Researcher: The target is TusB, a sulfurtransferase complex subunit from Oceanospirillaceae: MSNETLHILSKGPGSADLFSKCLMTLNENDHLLLIEDGVYWATKGVAEALDSIPCSVSLLKADLEARGVSNTLGNVVDDNEFVNLTANYKRSISWF

The starting nanobody, numbered sequentially along its chain, is: EVQLVESGGGLVQAGGSLRLSCVASGIGANLLAAAWYRQPPGNERDWVATIIGELTFYADSVKGRFTVSRDNAKNTLYLQMNSLEPEDTATYYCWDVAHDIWGQGTLVTVSS

Modelled complex:
């Protein structure tokens, strides 16, 4: 029940190695937040390929709307909820 | 264990076409999140294309010429390469992003 690490991933499909490293670092008490081009990783194909993401996933609403992405993985969050996520975790790691 | 095997590389004249294949095998093998990379001689590996479910993404240098696709029944990823140029000469690698598994590569040589 401990909120350990918020992982913020902003790079999209051209940086698949960064996405892969991020996934290997995730723990059950963490949270994955996808922003900017990172929201492309939330499509249904990723969910089906990654049956066992060990933690909650969130996607920034503004970045989804800017890119026309409909997601089937994770929770859509607005800017206020983003701030709350950063405040509710012991630490943050930015993957860029 | 998941294994990837690329094939379809070879020598082709500029302006020509090639179709690369990448077959995935093993327990848990699929290519729902997968990519093509290439390594030109003496250079670093460069991103070519990514497929995520039904979405496809391309490097600017190959847009309009290359098409990535997947046959789920055969666990095979394809890269259709048209209008090939000498700068497309490279070893092409398939990568299973979900499992962090790379293939051995297939060499494409484009002659002028």
């Amino acid at each position: 029940m401990s909120n350990e690490t918020l992982h913020i991933l902003s790079k999209g499909p051209g940086s698949a190695d960064l996405f892969s490293k991020c996934l290997m670092t995730l723990n059950e008490n963490d949270h994955l937040l996808l922003i900017e081009d990172g929201v492309y990783w939330a499509t249904k194909g990723v969910a089906e390929a990654l049956d066992s993401i060990p933690c909650s996933v969130s996607l920034l609403k503004a970045d989804l709307e800017a890119r026309g992405v409909s997601n089937t993985l994770g929770n859509v969050v607005d800017d206020n909820e983003f701030v709350n996520l950063t405040a509710n975790y012991k630490r943050s790691i930015s993957w860029f | 264990e998941v294994q990837l095997v690329e094939s379809g590389g070879g020598l082709v004249q500029a302006g020509g076409s090639l179709r690369l294949s990448c077959v995935a095998s093993g327990i848990g093998a699929n290519l729902l999140a997968a990519a093509w990379y290439r390594q030109p001689p003496g250079n670093e590996r460069d991103w070519v294309a990514t497929i995520i479910g039904e979405l496809t993404f391309y490097a600017d240098s190959v847009k309009g010429r290359f098409t990535v696709s997947r046959d789920n029944a055969k666990n095979t990823l394809y890269l259709q390469m048209n209008s090939l140029e000498p700068e497309d000469t490279a070893t092409y690698y398939c990568w299973d992003v979900a499992h962090d598994i790379w293939g051995q590569g297939t060499l494409v040589t484009v002659s002028s």

Modeller: All structures and outcomes here are computed, with no experimental confirmation.

Researcher: In the first trial, is predicted binding gained or reduced with I52P, G53F and L55R?

Modeller: Reduced, so the start remains the reference, our best design so far. In CDR2, Ile52 rests against the target's Pro13, Trp41 and Val46, Gly53 grazes its Gly45, and Leu55 meets its Thr43. Proline may distort this loop, but the variant's placement is too uncertain to tell.

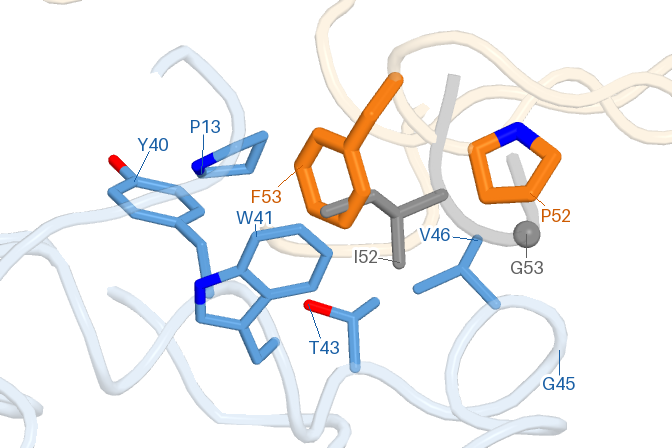
I52P and G53F near target Pro13, Trp41 and Gly45, with old side chains gray, new ones orange and target residues blue. Here and below, any dashes link polar atoms that lie close in one sampled model; the description keeps to bonds found in a majority of the models.

Researcher: Are G53A, V97P and A98I together neutral for predicted binding?

Modeller: Yes, roughly, and the reference stays. In its CDR3, Val97 contacts the target's Ala16, Phe19 and Trp41, and Ala98 its Ala49 and Leu50. With no dependable model of the variant, the tie is weak evidence of tolerance.

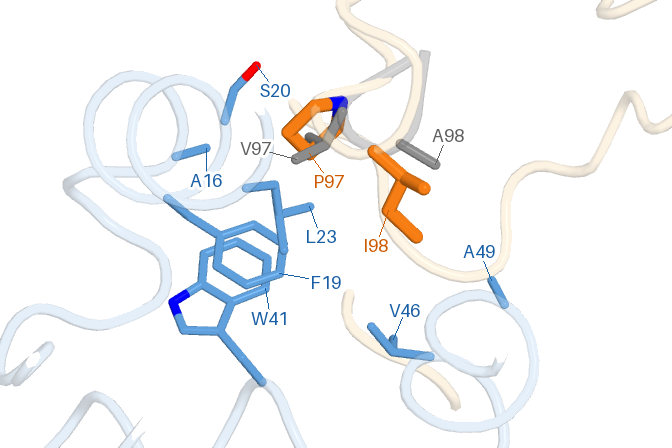
V97P and A98I near target Phe19, Trp41 and Ala49.

Researcher: What's the predicted effect of L32G, T50R and I52P?

Modeller: Negative. Glycine removes a CDR1 side chain lying against the target's Gly45, Glu48 and Ala49, while arginine replaces a small CDR2 residue hydrogen-bonded to the target's Pro13 backbone. Any of the three could matter, and the new contacts are uncertain.

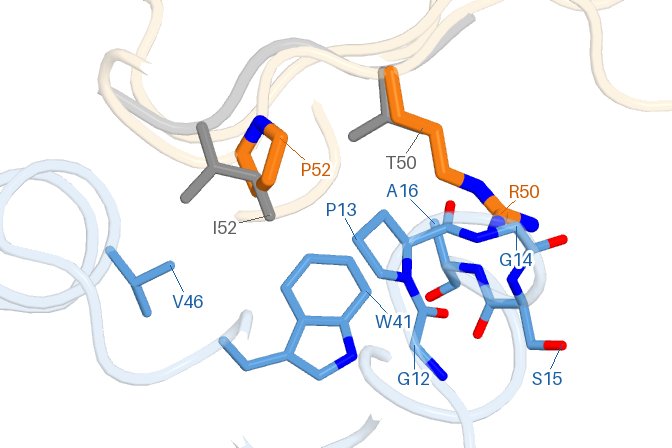
I52P and T50R overlaid on the reference pose, near target Pro13 and Trp41.

Researcher: Is F57V predicted to at least match the reference?

Modeller: No, it falls short. Phe57 in CDR2 lies against the target's Pro13 and Tyr40. The variant has no reliable placement, but valine probably offers those rings too little surface.

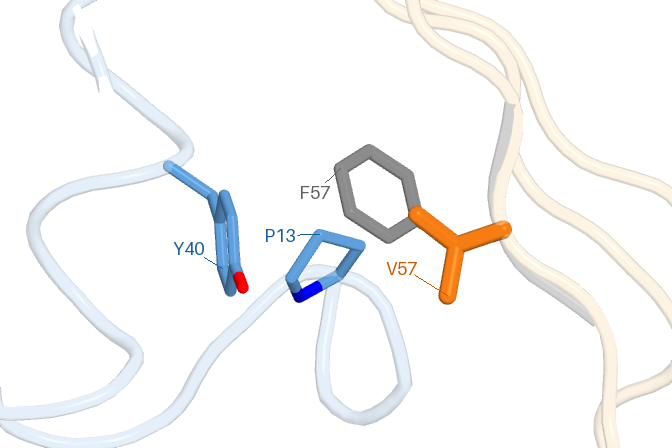
F57V overlaid on the reference pose, near target Pro13 and Tyr40.

Researcher: Are L32V, I52N and V97I expected to make the binder stick better?

Modeller: No, worse. Asparagine puts a polar group where Ile52 meets nonpolar target side chains, a plausible cost, though the docking is unclear and no mutation is isolated.

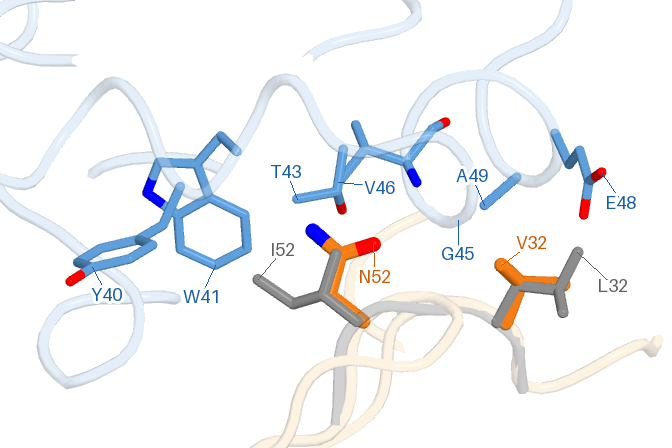
I52N and L32V overlaid on the reference pose, near target Trp41, Val46 and Ala49.

Researcher: Is predicted binding gained or reduced with L32F?

Modeller: Reduced. A rigid ring may fit less well than leucine against the target's Gly45, Glu48 and Ala49, although the model is too uncertain to show a clash.

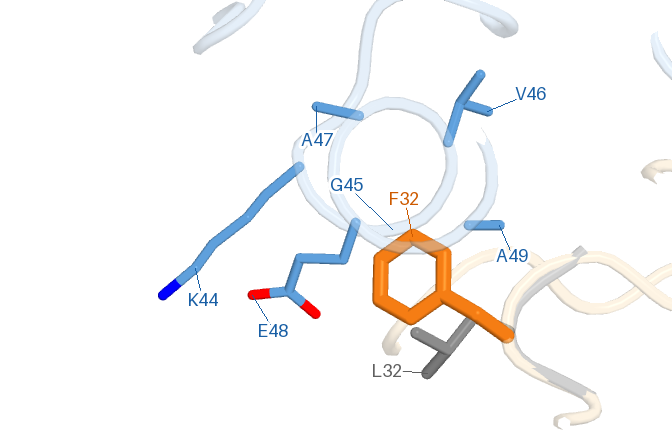
L32F overlaid on the reference pose, near target Gly45, Glu48 and Ala49.

Researcher: Is the combination G53I, F57H and A98M predicted to be neutral?

Modeller: No, detrimental. Histidine offers the target's Pro13 and Tyr40 a smaller, more polar ring, and the other mutations add bulk. Without a trustworthy placement, the cause stays open.

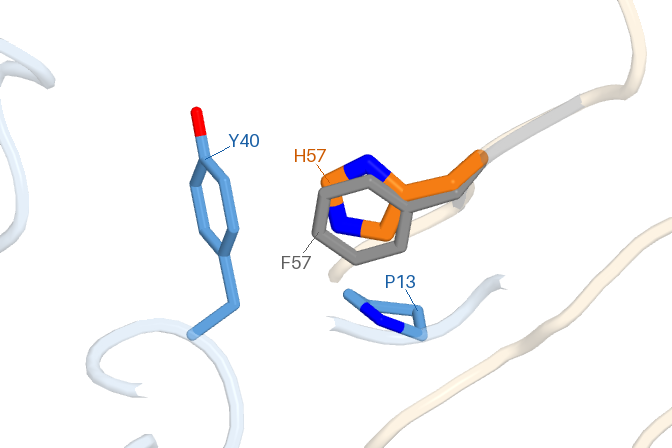
F57H overlaid on the reference pose, near target Pro13 and Tyr40.

Researcher: What's the predicted effect of D100F?

Modeller: Strongly positive, and it becomes the reference. Asp100 in CDR3 only brushes the target's Ser20 and Met24, whereas phenylalanine settles against both and Leu23. A nonpolar side chain probably suits this greasy helical patch better than a charge. The binder's Val97 loses target Ala16, but its framework Tyr37 gains hydrogen bonds to the target's Ala16 backbone and to Asp17, both backbone and side chain.

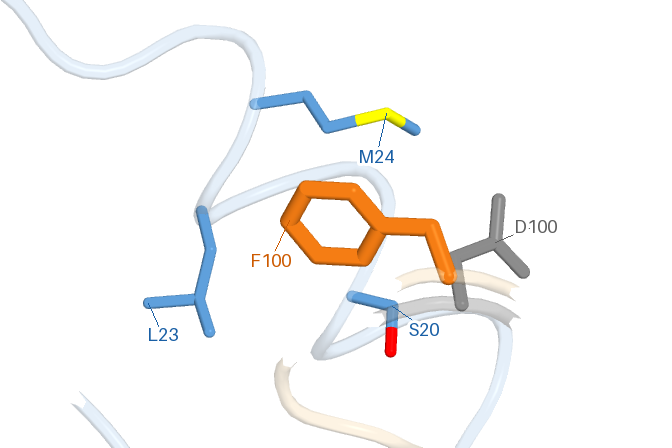
D100F near target Ser20, Leu23 and Met24.

Researcher: Is a variant with L32K, F57D and F100L predicted to match that reference?

Modeller: No, it falls far short, and its position on the target is unresolved. Leucine keeps position 100 nonpolar, but the other two contacts become charged. Aspartate seems especially unsuited to the target's Pro13 and Tyr40.

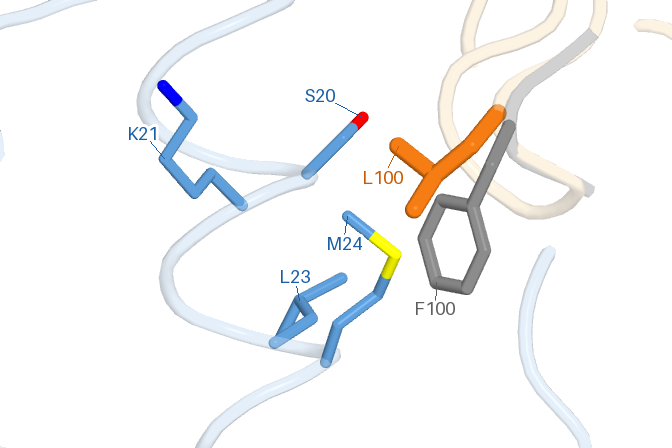
F100L overlaid on the reference pose, near target Ser20, Leu23 and Met24.

Researcher: Are L32M, I52W and F100I expected to improve binding?

Modeller: No, they make it much worse. All stay hydrophobic, so shape may be the problem, perhaps tryptophan crowding the target's Pro13 and Trp41. The model is too unsure to confirm that.

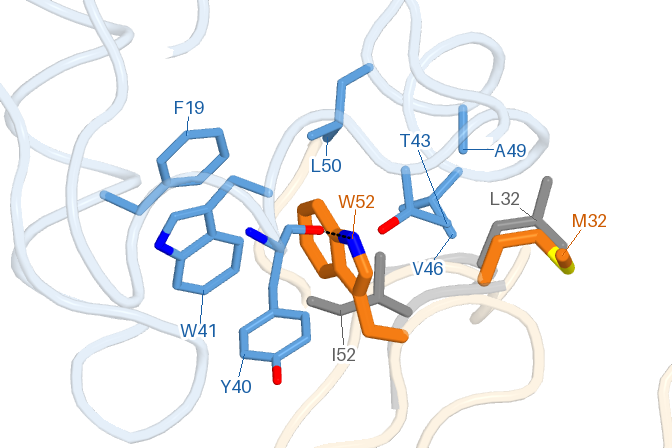
I52W and L32M near target Trp41, Val46 and Ala49.

Researcher: Is predicted binding gained or reduced with N30H, L32H and L55I?

Modeller: Greatly reduced. Before, CDR1's Asn30 grazes the target's Glu48 and Ala49, Leu32 rests on them, and Leu55 meets its Thr43. Afterwards the binder shifts and none of these positions holds a stable contact. Its Tyr37 and Trp95 also lose hydrogen bonds to target Asp17 and Ser20, respectively.

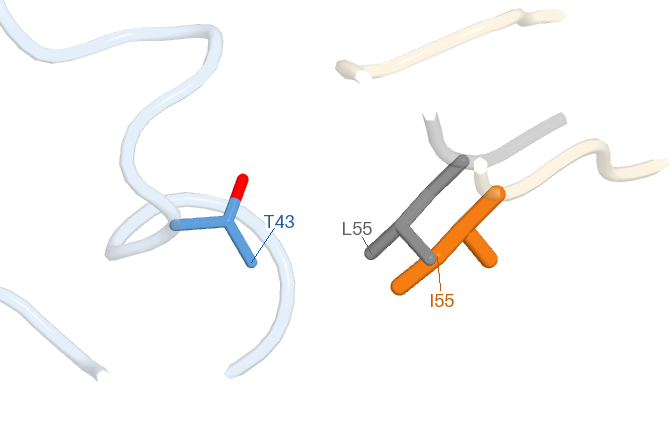
L55I near target Thr43.

Researcher: Are I52L, L55I and F100V together neutral for predicted binding?

Modeller: No, beneficial, and all three enter the reference. Leu52 keeps the target's Pro13 and Trp41 and adds Thr43 and Val46, so its different branching may fit better. Ile55 still meets target Thr43, while Val100 keeps target Ser20 and Met24 but loses Leu23. The credit belongs to the set.

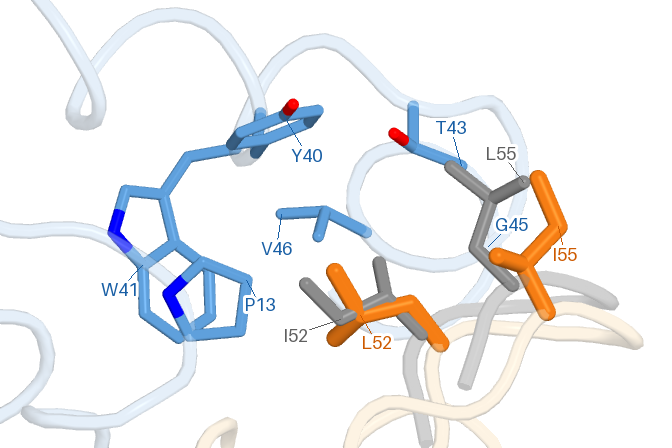
I52L and L55I near target Pro13, Trp41, Thr43 and Val46.

Researcher: What's the predicted effect of F57W, W95Y and V97I?

Modeller: Positive, making this the reference. Trp57 presents a broader ring to the target's Pro13 and Tyr40. In CDR3, Tyr95 packs less against target Ser20 but keeps the hydrogen bond to it and the contacts with Ala16 and Asp17. Ile97 retains target Phe19 and its own backbone hydrogen bond to Ser20, and adds Ala16 and Trp41. Fuller packing may explain the joint gain.

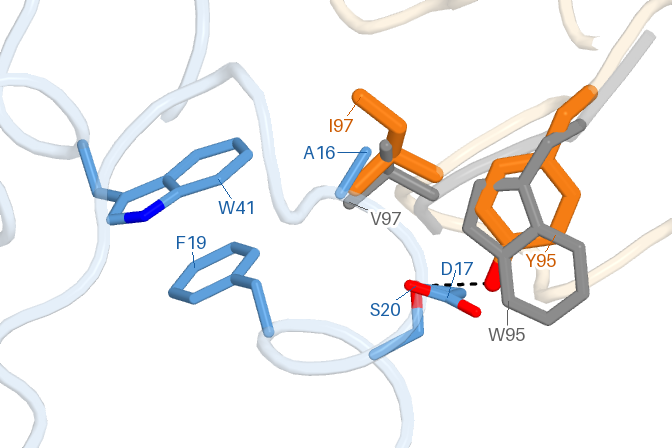
V97I and W95Y near target Ala16, Asp17, Phe19, Ser20 and Trp41.

Researcher: Is a variant with I55L, W57F and Y95W predicted to at least match it?

Modeller: No, it falls far short. Leu55 and Phe57 keep the same partners, and Trp95 even adds packing on target Ser20 and a hydrogen bond to the target's Ala16 backbone. The binder's Leu52 loses target Thr43, but the contacts hardly explain so large a drop.

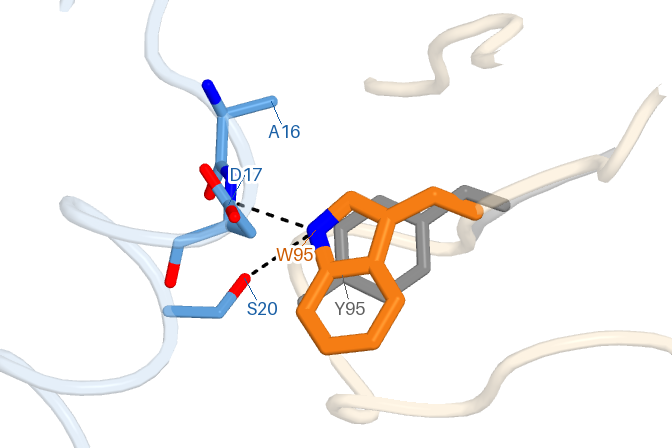
Y95W near target Ala16, Asp17 and Ser20.

Researcher: Is V100F expected to make the binder stick better?

Modeller: No, binding stays about level, so valine remains. Phenylalanine regains target Leu23 alongside Ser20 and Met24, which suggests that nonpolar cover of the latter two is enough.

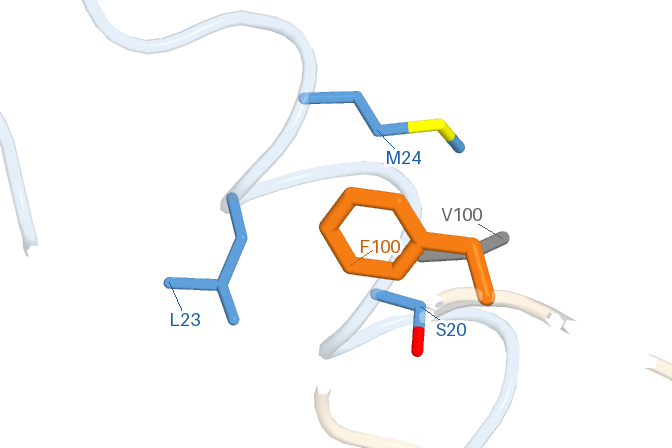
V100F near target Ser20, Leu23 and Met24.

Researcher: Is predicted binding gained or reduced with T50N, Y95H and A98W?

Modeller: Sharply reduced. Asn50 preserves the contacts with target Pro13, but His95 loses target Ala16 and Asp17, keeping only the Ser20 hydrogen bond. Trp98 reaches beyond target Ala49 and Leu50 to Leu23, Ser52 and Ile53, and the binder's Trp102 gains target Asp17. Meanwhile Leu52 loses target Thr43 and Trp57 loses target Tyr40, so the added bulk may be prying CDR2 away.

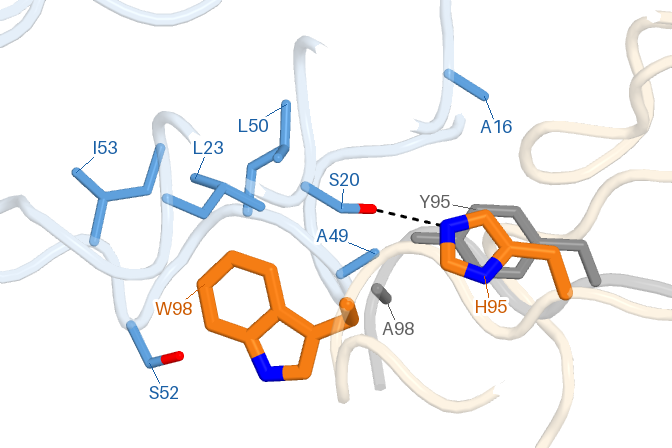
A98W and Y95H near target Ala16, Ser20, Leu23, Ala49 and Leu50.

Researcher: Is N30Q predicted to be neutral?

Modeller: No, detrimental. The binder's Asn30 lightly touches the target's Glu48 and Ala49, and the longer glutamine brushes only Glu48. So faint a contact explains little.

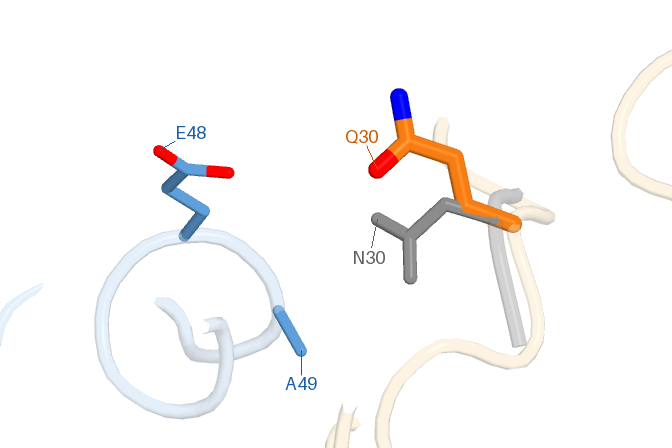
N30Q near target Glu48 and Ala49.

Researcher: Which design is best overall?

Modeller: The one carrying I52L, L55I, F57W, W95Y, V97I and D100V. It has a confidently modelled interface and is predicted to bind far better than the start: EVQLVESGGGLVQAGGSLRLSCVASGIGANLLAAAWYRQPPGNERDWVATILGEITWYADSVKGRFTVSRDNAKNTLYLQMNSLEPEDTATYYCYDIAHVIWGQGTLVTVSS

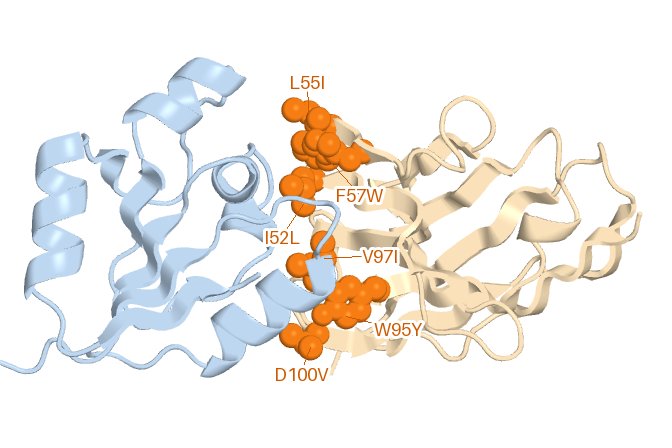
The final complex, with the target pale blue, the binder pale orange and side chains differing from the start as orange spheres.

Researcher: What does this target want from a binder?

Modeller: The predictions favor well-fitted nonpolar packing around a few hydrogen bonds. On the target's Pro13 loop, the binder's Trp47 and Thr50 bond to the backbone, and a large aromatic at binder position 57 covers Pro13 and Tyr40. Medium aliphatic residues, Leu52 and Ile55, suit the target's Trp41, Thr43 and Val46, while Leu32 and Ala98 cover its Glu48 to Leu50.

Along the target helix, they favor the binder's Tyr37 and Tyr95 bonding to Asp17 and Ser20, respectively, and Ile97 against Ala16, Phe19 and Trp41. The clearest single gain comes from a hydrophobic residue at binder position 100, facing target Ser20 and Met24, where valine and phenylalanine do about equally well.

They disfavor aspartate at binder position 100, valine at 57, phenylalanine at 32 and glutamine at 30. Proline, polar or bulky residues at 52 and tryptophan at 98 are also suspect, though seen only in combinations. Extra contacts alone do not ensure better predicted binding.